Researcher: A glutamate stands out on a loop between two strands of our target, an AMIN domain-containing protein. The binder is an antibody Fv, numbered sequentially along each chain.

Target: MRLLFLILIALPAKAQDTATETAGPAPRYHLEMVAVKKVSGNEEKIYFMFDGPRPPRTFFTETGPLRVVSVFSDTRPGRDVAMLDEADGRLVQTVRVGRHDEDGPDVWVVLDLVPGLEYELEHIFMEGKIYLLIVKKR

Starting design: VH: QVQLKESGPGLVAPSQSLSITCTVSGFTFTVPSLNWVRQPPEKGLEWLGMILDGVPTLYNSALKSRLSITKDNSKSQVFLKMNSLQTDDTARYYCAMTEYLTLSEYWGQGTLVTVSA VL: NIMMTQSPSSLAVSAGEKVTMSCKSSQSLFSEFYQKNMLAWYQQKPGQSPKLLIYWASTRASGVPDRFTGSGSGTDFTLTINSVQTEDLAVYYCHQHFYLRTFGGGTKLEIK

Co-folded model of the target and the binder:
Amino acid sequence: MRLLFLILIALPAKAQDTATETAGPAPRYHLEMVAVKKVSGNEEKIYFMFDGPRPPRTFFTETGPLRVVSVFSDTRPGRDVAMLDEADGRLVQTVRVGRHDEDGPDVWVVLDLVPGLEYELEHIFMEGKIYLLIVKKR
Amino acid sequence: QVQLKESGPGLVAPSQSLSITCTVSGFTFTVPSLNWVRQPPEKGLEWLGMILDGVPTLYNSALKSRLSITKDNSKSQVFLKMNSLQTDDTARYYCAMTEYLTLSEYWGQGTLVTVSA
Amino acid sequence: NIMMTQSPSSLAVSAGEKVTMSCKSSQSLFSEFYQKNMLAWYQQKPGQSPKLLIYWASTRASGVPDRFTGSGSGTDFTLTINSVQTEDLAVYYCHQHFYLRTFGGGTKLEIK
Repeated sequence: MRLLFLILIALPAKAQDTATETAGPAPRYHLEMVAVKKVSGNEEKIYFMFDGPRPPRTFFTETGPLRVVSVFSDTRPGRDVAMLDEADGRLVQTVRVGRHDEDGPDVWVVLDLVPGLEYELEHIFMEGKIYLLIVKKR
Repeated sequence: QVQLKESGPGLVAPSQSLSITCTVSGFTFTVPSLNWVRQPPEKGLEWLGMILDGVPTLYNSALKSRLSITKDNSKSQVFLKMNSLQTDDTARYYCAMTEYLTLSEYWGQGTLVTVSA
Repeated sequence: NIMMTQSPSSLAVSAGEKVTMSCKSSQSLFSEFYQKNMLAWYQQKPGQSPKLLIYWASTRASGVPDRFTGSGSGTDFTLTINSVQTEDLAVYYCHQHFYLRTFGGGTKLEIK
């Protein structure tokens, strides 16, 4: 199921079409870094560095598996950003980075959370280029 | 009662390297950054760079090629190294800490570094 | 880098007078994330380290007398001292942390 789910997620009509095969206009900005830091069994931190003027929009998905999505407008992944990070954390299982062109050349960063738990988010924007997302277990 | 104290060499010859240590005590911060700032005699403040856990160190772009900021959390110390010193690098060097959740700031007293033949 | 320009470079006033000094940035300092201008004012008295006076353009730091008022938005900012005291002798720096950090050149305040 996990391999089949990854194949299906890699092929969802919207996410796969925009994340892997898009040749749209060149975005102005770069997502330079995504890093996960494990703090405790109840808290994990995700650091993002980018050169765009606005922090991402971050939200929980409303349907399907529980995920957190951060959307970076007019942005492409930098060369050092992994498209898949199997973080294997107590809260964040994987981090996925994909392109989405439906509303413009965006990059989405998707956190796949450990199921069966309830989560809260905090976020801080620092120095105009560091976005810190704190994932907390309730 | 957060305290920051810089310790440096005082006098350095041109073309040599500068090393300064900032020792931090009395703090419990959630999201702190430590910044280095210098001030030449009778001149203004110049930000050099900052270190924050979880991200690569950030530097003043004009000085980046000569700077290195590192830390040792076990000693509560942050280090500034600057290579290829010239006489116009003569300045008082400060360390300063910002707590992003409370926006509190703390400054050391600074240490004077003179670059002279 | 964001450039910060302060004016005047120096001024002298008598105690009790009102003082106004200007800070301009090369680009807007307004953060949509915080809904604030990422502009601070620092006071540096002779022989001392800089001390934060104002943050977010207009919010006084703890313990700062209410004679110090910050105003402005976007690219244009002002520090006002409504009734200057002798202990206000200092250099005043504006400082942006919208993108990295940049100090202005300073305004030196002298008391006649």

Modeller: That is target Glu127, and the neighbouring strands offer a largely hydrophobic surface. I'll label antibody residues heavy or light; the rest are the target's. All structures here are computed, and each change's effect is inferred from a predicted interface rather than measured. The reference is the best design so far.

Researcher: What happens on changing light arginine 101 to methionine, in CDR-L3?

Modeller: Predicted binding is weaker. Arginine lies against Glu127 and forms a salt bridge, whereas neutral methionine makes no lasting contact. Heavy Tyr100 also loses its hydrogen bond to Glu127, suggesting that the charge pair organises this region.

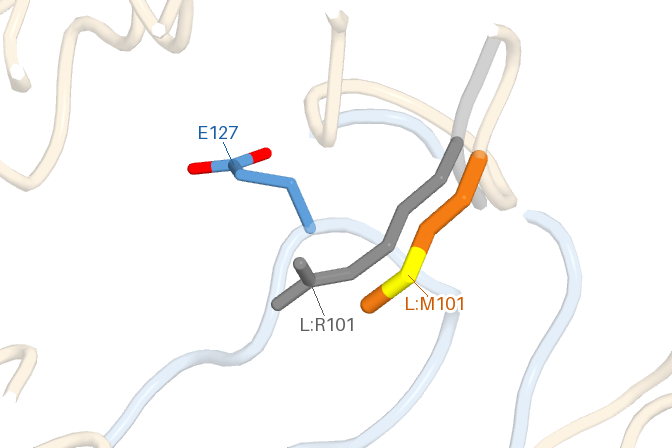
Light arginine 101 to methionine beside Glu127, with the old side chain gray, the new one orange and the target blue. These views use one predicted model apiece and draw its polar contacts as dashes; the text follows the consensus of the predictions, so the two can differ.

Researcher: And light phenylalanine 33 to aspartate, in CDR-L1?

Modeller: That is predicted to weaken binding greatly. The ring rests against Pro55, His123, Ile124, Phe125 and Tyr131. Aspartate keeps only Pro55, and the antibody shifts. A small, charged group probably suits this hydrophobic patch poorly.

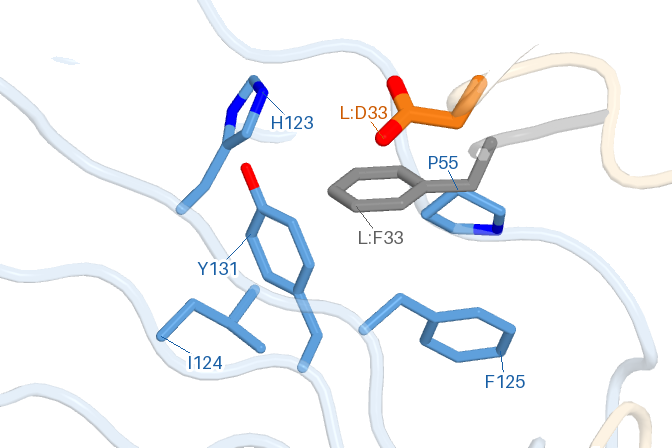
Light phenylalanine 33 to aspartate, with target Pro55, His123, Ile124, Phe125 and Tyr131.

Researcher: What about heavy aspartate 53 to serine in CDR-H2, with light tyrosine 34 to phenylalanine in CDR-L1?

Modeller: Predicted binding is much weaker. In the reference, heavy Asp53 has a backbone hydrogen bond to Tyr47, while light Tyr34 touches Phe125 and hydrogen-bonds to its backbone. The candidate cannot be placed reliably, so its contacts are unknown. Losing the tyrosine hydroxyl may matter, but neither change is isolated.

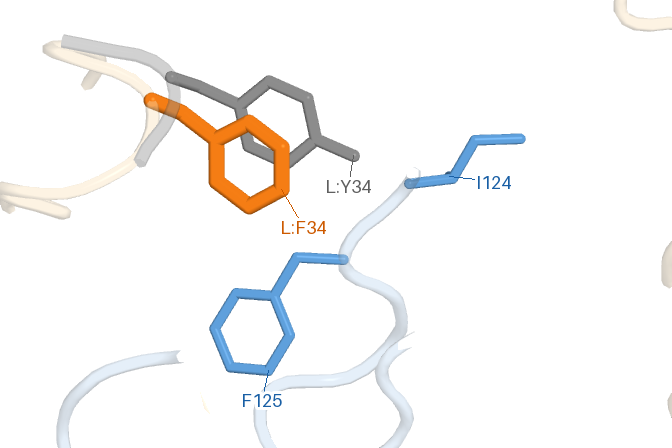
Light tyrosine 34 to phenylalanine, overlaid on the reference pose, near target Ile124 and Phe125.

Researcher: How does heavy leucine 52 to asparagine fare, in CDR-H2?

Modeller: It is predicted to weaken binding. Leucine sits against Met126, while asparagine only grazes Tyr47, Met126 and Ile130. A polar amide seems a poor substitute among these greasy neighbours.

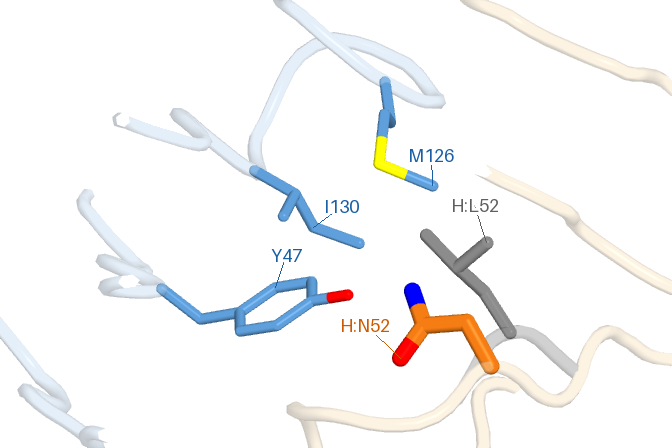
Heavy leucine 52 to asparagine, with target Tyr47, Met126 and Ile130.

Researcher: Take light phenylalanine 33 to methionine together with light tyrosine 34 to tryptophan.

Modeller: For that pair, predicted binding is far weaker. Methionine keeps Pro55 and Phe125 and gains Phe50 and a backbone hydrogen bond with Pro53, but leaves His123, Ile124 and Tyr131. Tryptophan touches Ile124, Phe125 and Met126 without tyrosine's hydrogen bond. CDR-H2 loses contacts too, so hydrophobicity alone appears insufficient.

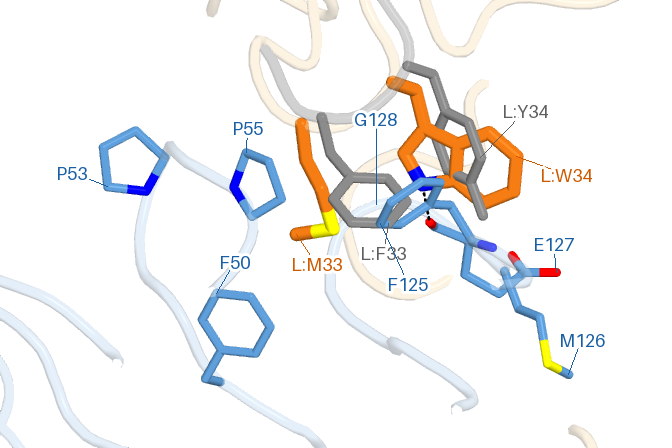
Light phenylalanine 33 to methionine and tyrosine 34 to tryptophan near target Phe50, Pro53, Pro55 and Phe125, with the old binder overlaid on the new pose.

Researcher: And light phenylalanine 33 to lysine with light tyrosine 34 to proline?

Modeller: Predicted binding is weaker. Lysine retains only Pro55, and proline has no stable contact in place of tyrosine's hold on Phe125. The backbone hydrogen bond between light Leu100 and Glu127 also goes. Removing either ring could be responsible.

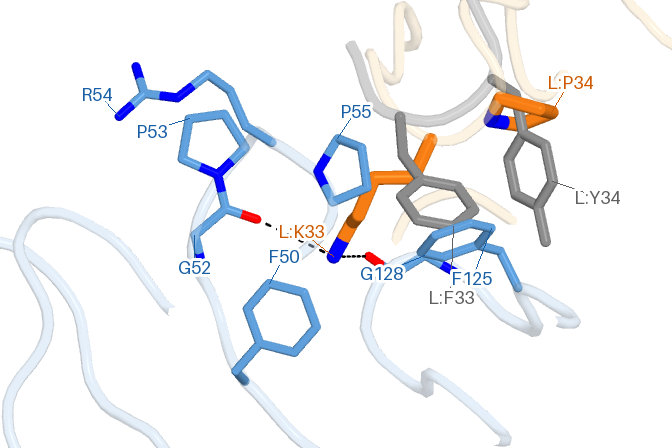
Light phenylalanine 33 to lysine and tyrosine 34 to proline near target Pro55 and Phe125, with the old binder overlaid on the new pose.

Researcher: What does heavy leucine 52 to arginine do?

Modeller: It is predicted to weaken binding sharply. Where leucine meets Met126, a long, charged side chain may be hard to accommodate, though no dependable pose emerges to show it. The starting design remains the reference.

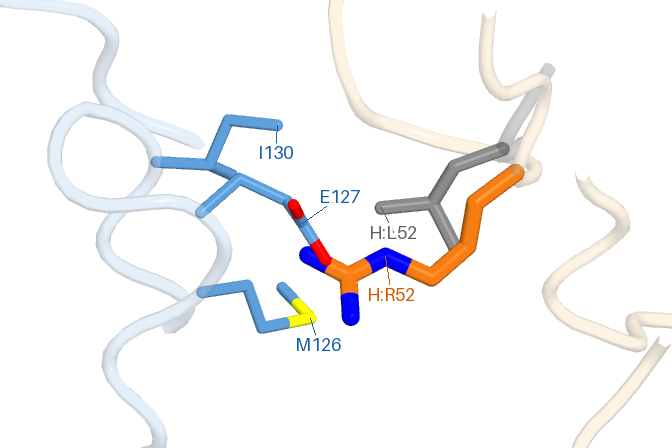
Heavy leucine 52 to arginine, overlaid on the reference pose, near target Met126, Glu127 and Ile130.

Researcher: What about light tyrosine 99 to asparagine, in CDR-L3?

Modeller: Predicted binding is stronger, and this becomes the reference. Tyrosine leans on Gly128 and Lys129; asparagine merely brushes them and Glu127, while light Leu100 now reaches Lys129. A smaller residue may let the loops settle together, although the contacts don't clearly explain the gain.

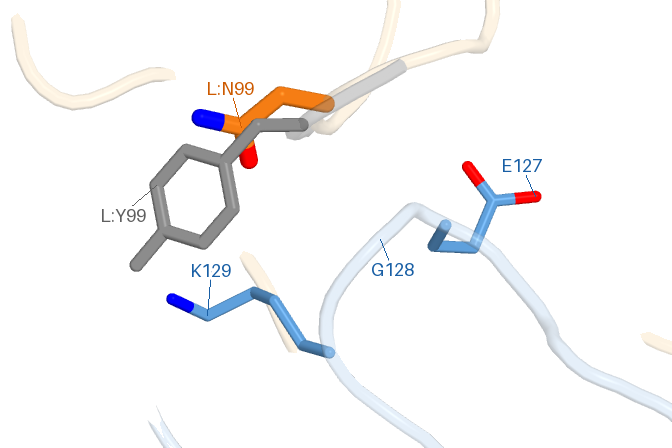
Light tyrosine 99 to asparagine, with target Glu127, Gly128 and Lys129.

Researcher: Consider heavy valine 31 to isoleucine in CDR-H1, plus heavy tyrosine 100 to lysine in CDR-H3.

Modeller: Together they are predicted to weaken binding greatly. Valine touches Met126 and Leu132, but isoleucine finds no consistent partner. Tyrosine covers Met126 and Glu127 and hydrogen-bonds to the latter; lysine instead pairs with Glu122. That salt bridge apparently cannot offset the combined losses.

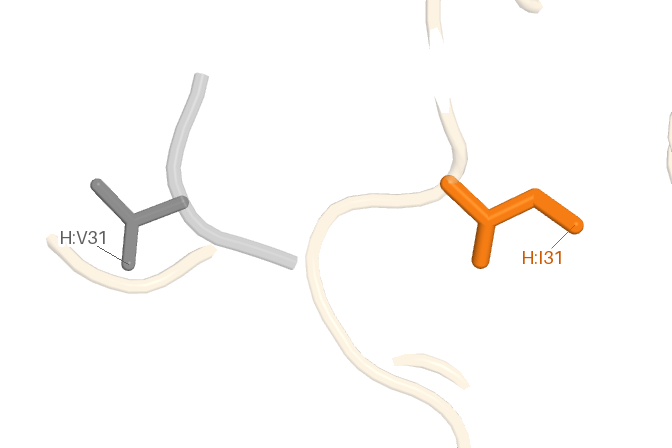
Heavy valine 31 to isoleucine, with the old binder overlaid on the new pose and no target residue near enough to draw.

Researcher: And heavy glycine 54 to isoleucine, in CDR-H2?

Modeller: This is predicted to strengthen binding, so it carries forward. Glycine scarcely reaches Met33, Ala35 and Tyr47, whereas isoleucine nestles against Ala35, Lys37 and Tyr47, plausibly covering unused strand surface. Heavy Asp53 now hydrogen-bonds to Tyr47 through its side chain instead of its backbone, though heavy Val55 loses Met33.

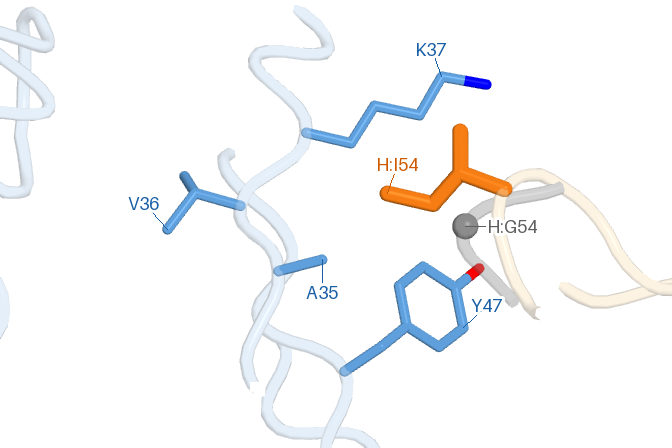
Heavy glycine 54 to isoleucine, with target Ala35, Val36, Lys37 and Tyr47.

Researcher: In the same loop, what about heavy proline 56 to serine?

Modeller: Predicted binding is much weaker. Proline contacts Met33 and Met49, while serine only skims Met49. Heavy Ile54 loses Ala35 and heavy Val55 loses Ile130, although heavy Asp53 gains a salt bridge with Lys45. Proline probably supplies both nonpolar surface and a useful loop shape.

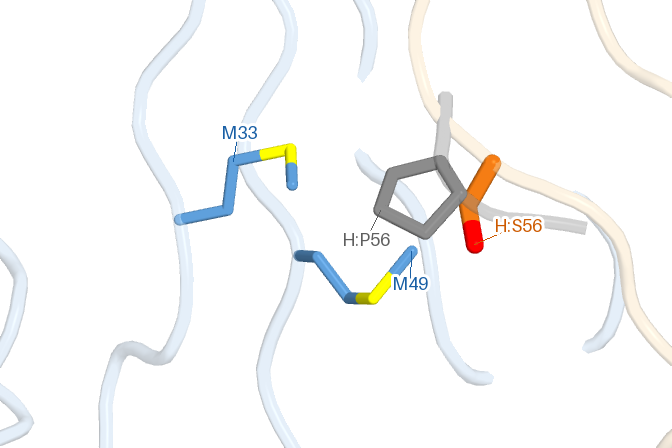
Heavy proline 56 to serine, with target Met33 and Met49.

Researcher: How about heavy threonine 57 to proline in CDR-H2, with light histidine 97 to asparagine in CDR-L3?

Modeller: Predicted binding is stronger, and both changes enter the reference. Histidine hardly meets Glu127, but asparagine hydrogen-bonds to it. Heavy position 57 has no persistent target contact either way, yet proline may stiffen its loop: heavy Val55 regains Met33 and heavy Leu58 reaches Ile130. Either change, or both, could account for the gain.

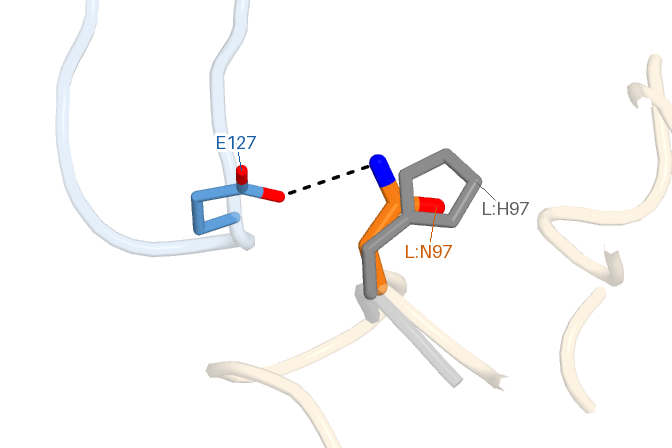
Light histidine 97 to asparagine beside target Glu127.

Researcher: What follows from light phenylalanine 33 to tyrosine?

Modeller: Predicted binding is about the same, so the reference stays. The ring keeps its neighbours except Tyr131 and adds hydrogen bonding to His123. Losses elsewhere may offset that, including the hydrogen bonds from light Asn97 to Glu127 and light Phe98 to Gly128.

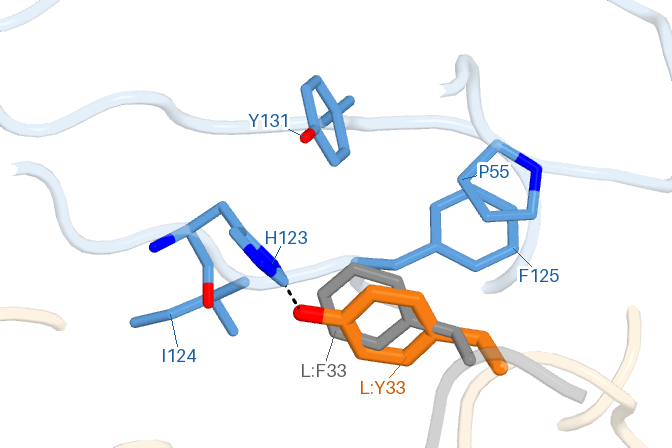
Light phenylalanine 33 to tyrosine, with target Pro55, His123, Ile124, Phe125 and Tyr131.

Researcher: And heavy aspartate 53 to lysine?

Modeller: The charge reversal is predicted to weaken binding. In this reference, aspartate forms a salt bridge with Lys37 and a hydrogen bond to Tyr47. Lysine lies against Tyr47 but makes neither bond, and Lys37 may repel it.

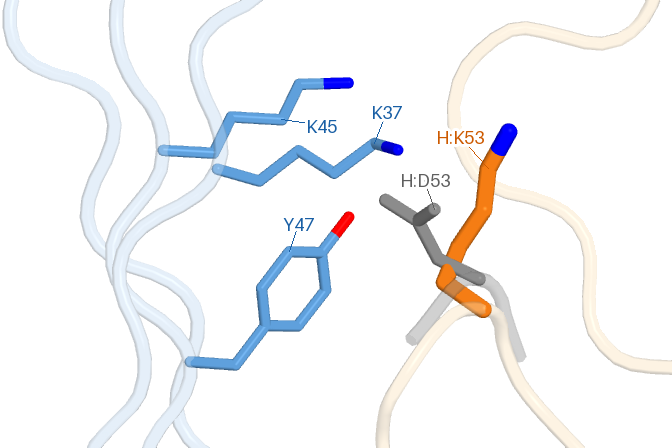
Heavy aspartate 53 to lysine, with target Lys37, Lys45 and Tyr47.

Researcher: What about light phenylalanine 98 to histidine, in CDR-L3?

Modeller: Predicted binding is essentially unchanged, and the change is not kept. Phenylalanine's backbone hydrogen bond with Gly128 gives way to glancing contact with Glu127 and Gly128, while heavy Val31 regains Met126. That bond seems dispensable here.

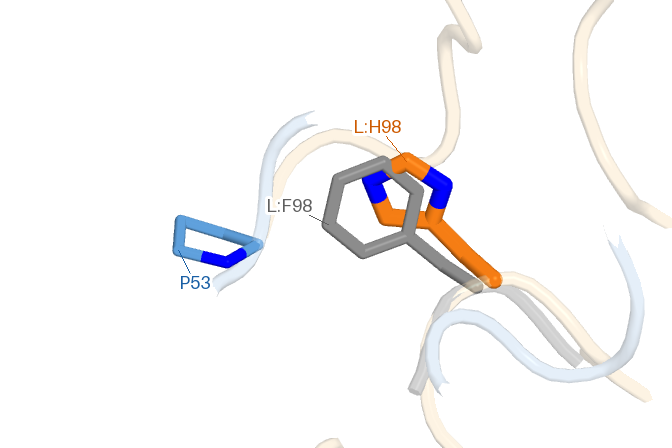
Light phenylalanine 98 to histidine, with target Pro53.

Researcher: Which candidate is best overall?

Modeller: The one combining heavy glycine 54 to isoleucine, heavy threonine 57 to proline, light histidine 97 to asparagine and light tyrosine 99 to asparagine. Its predicted binding is far stronger than the starting design's, and its interface is modelled with confidence.

Its sequence: VH: QVQLKESGPGLVAPSQSLSITCTVSGFTFTVPSLNWVRQPPEKGLEWLGMILDIVPPLYNSALKSRLSITKDNSKSQVFLKMNSLQTDDTARYYCAMTEYLTLSEYWGQGTLVTVSA VL: NIMMTQSPSSLAVSAGEKVTMSCKSSQSLFSEFYQKNMLAWYQQKPGQSPKLLIYWASTRASGVPDRFTGSGSGTDFTLTINSVQTEDLAVYYCHQNFNLRTFGGGTKLEIK

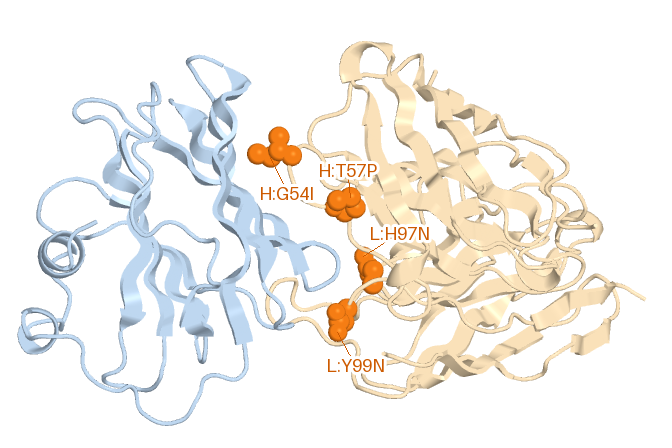
The final complex, with the target pale blue, the binder pale orange and side chains that differ from the start as orange spheres.

Researcher: So what does this target want from a binder?

Modeller: The predictions favor surrounding Glu127 with a positive charge at light Arg101 and hydrogen-bond donors such as heavy Tyr100 and light Asn97, though those donors are examined only in paired changes. Nearby, asparagine is preferred to bulky tyrosine at light 99. The Phe125 patch favors phenylalanine or tyrosine at light 33, probably alongside light Tyr34.

Across the strands, they favor nonpolar heavy Leu52, Ile54 and Pro56, possibly supported by heavy Pro57, with acidic heavy Asp53 facing Lys37. They argue against polar replacements at heavy 52 or 56, a positive charge at heavy 53, and removing either the ring at light 33 or the charge at light 101.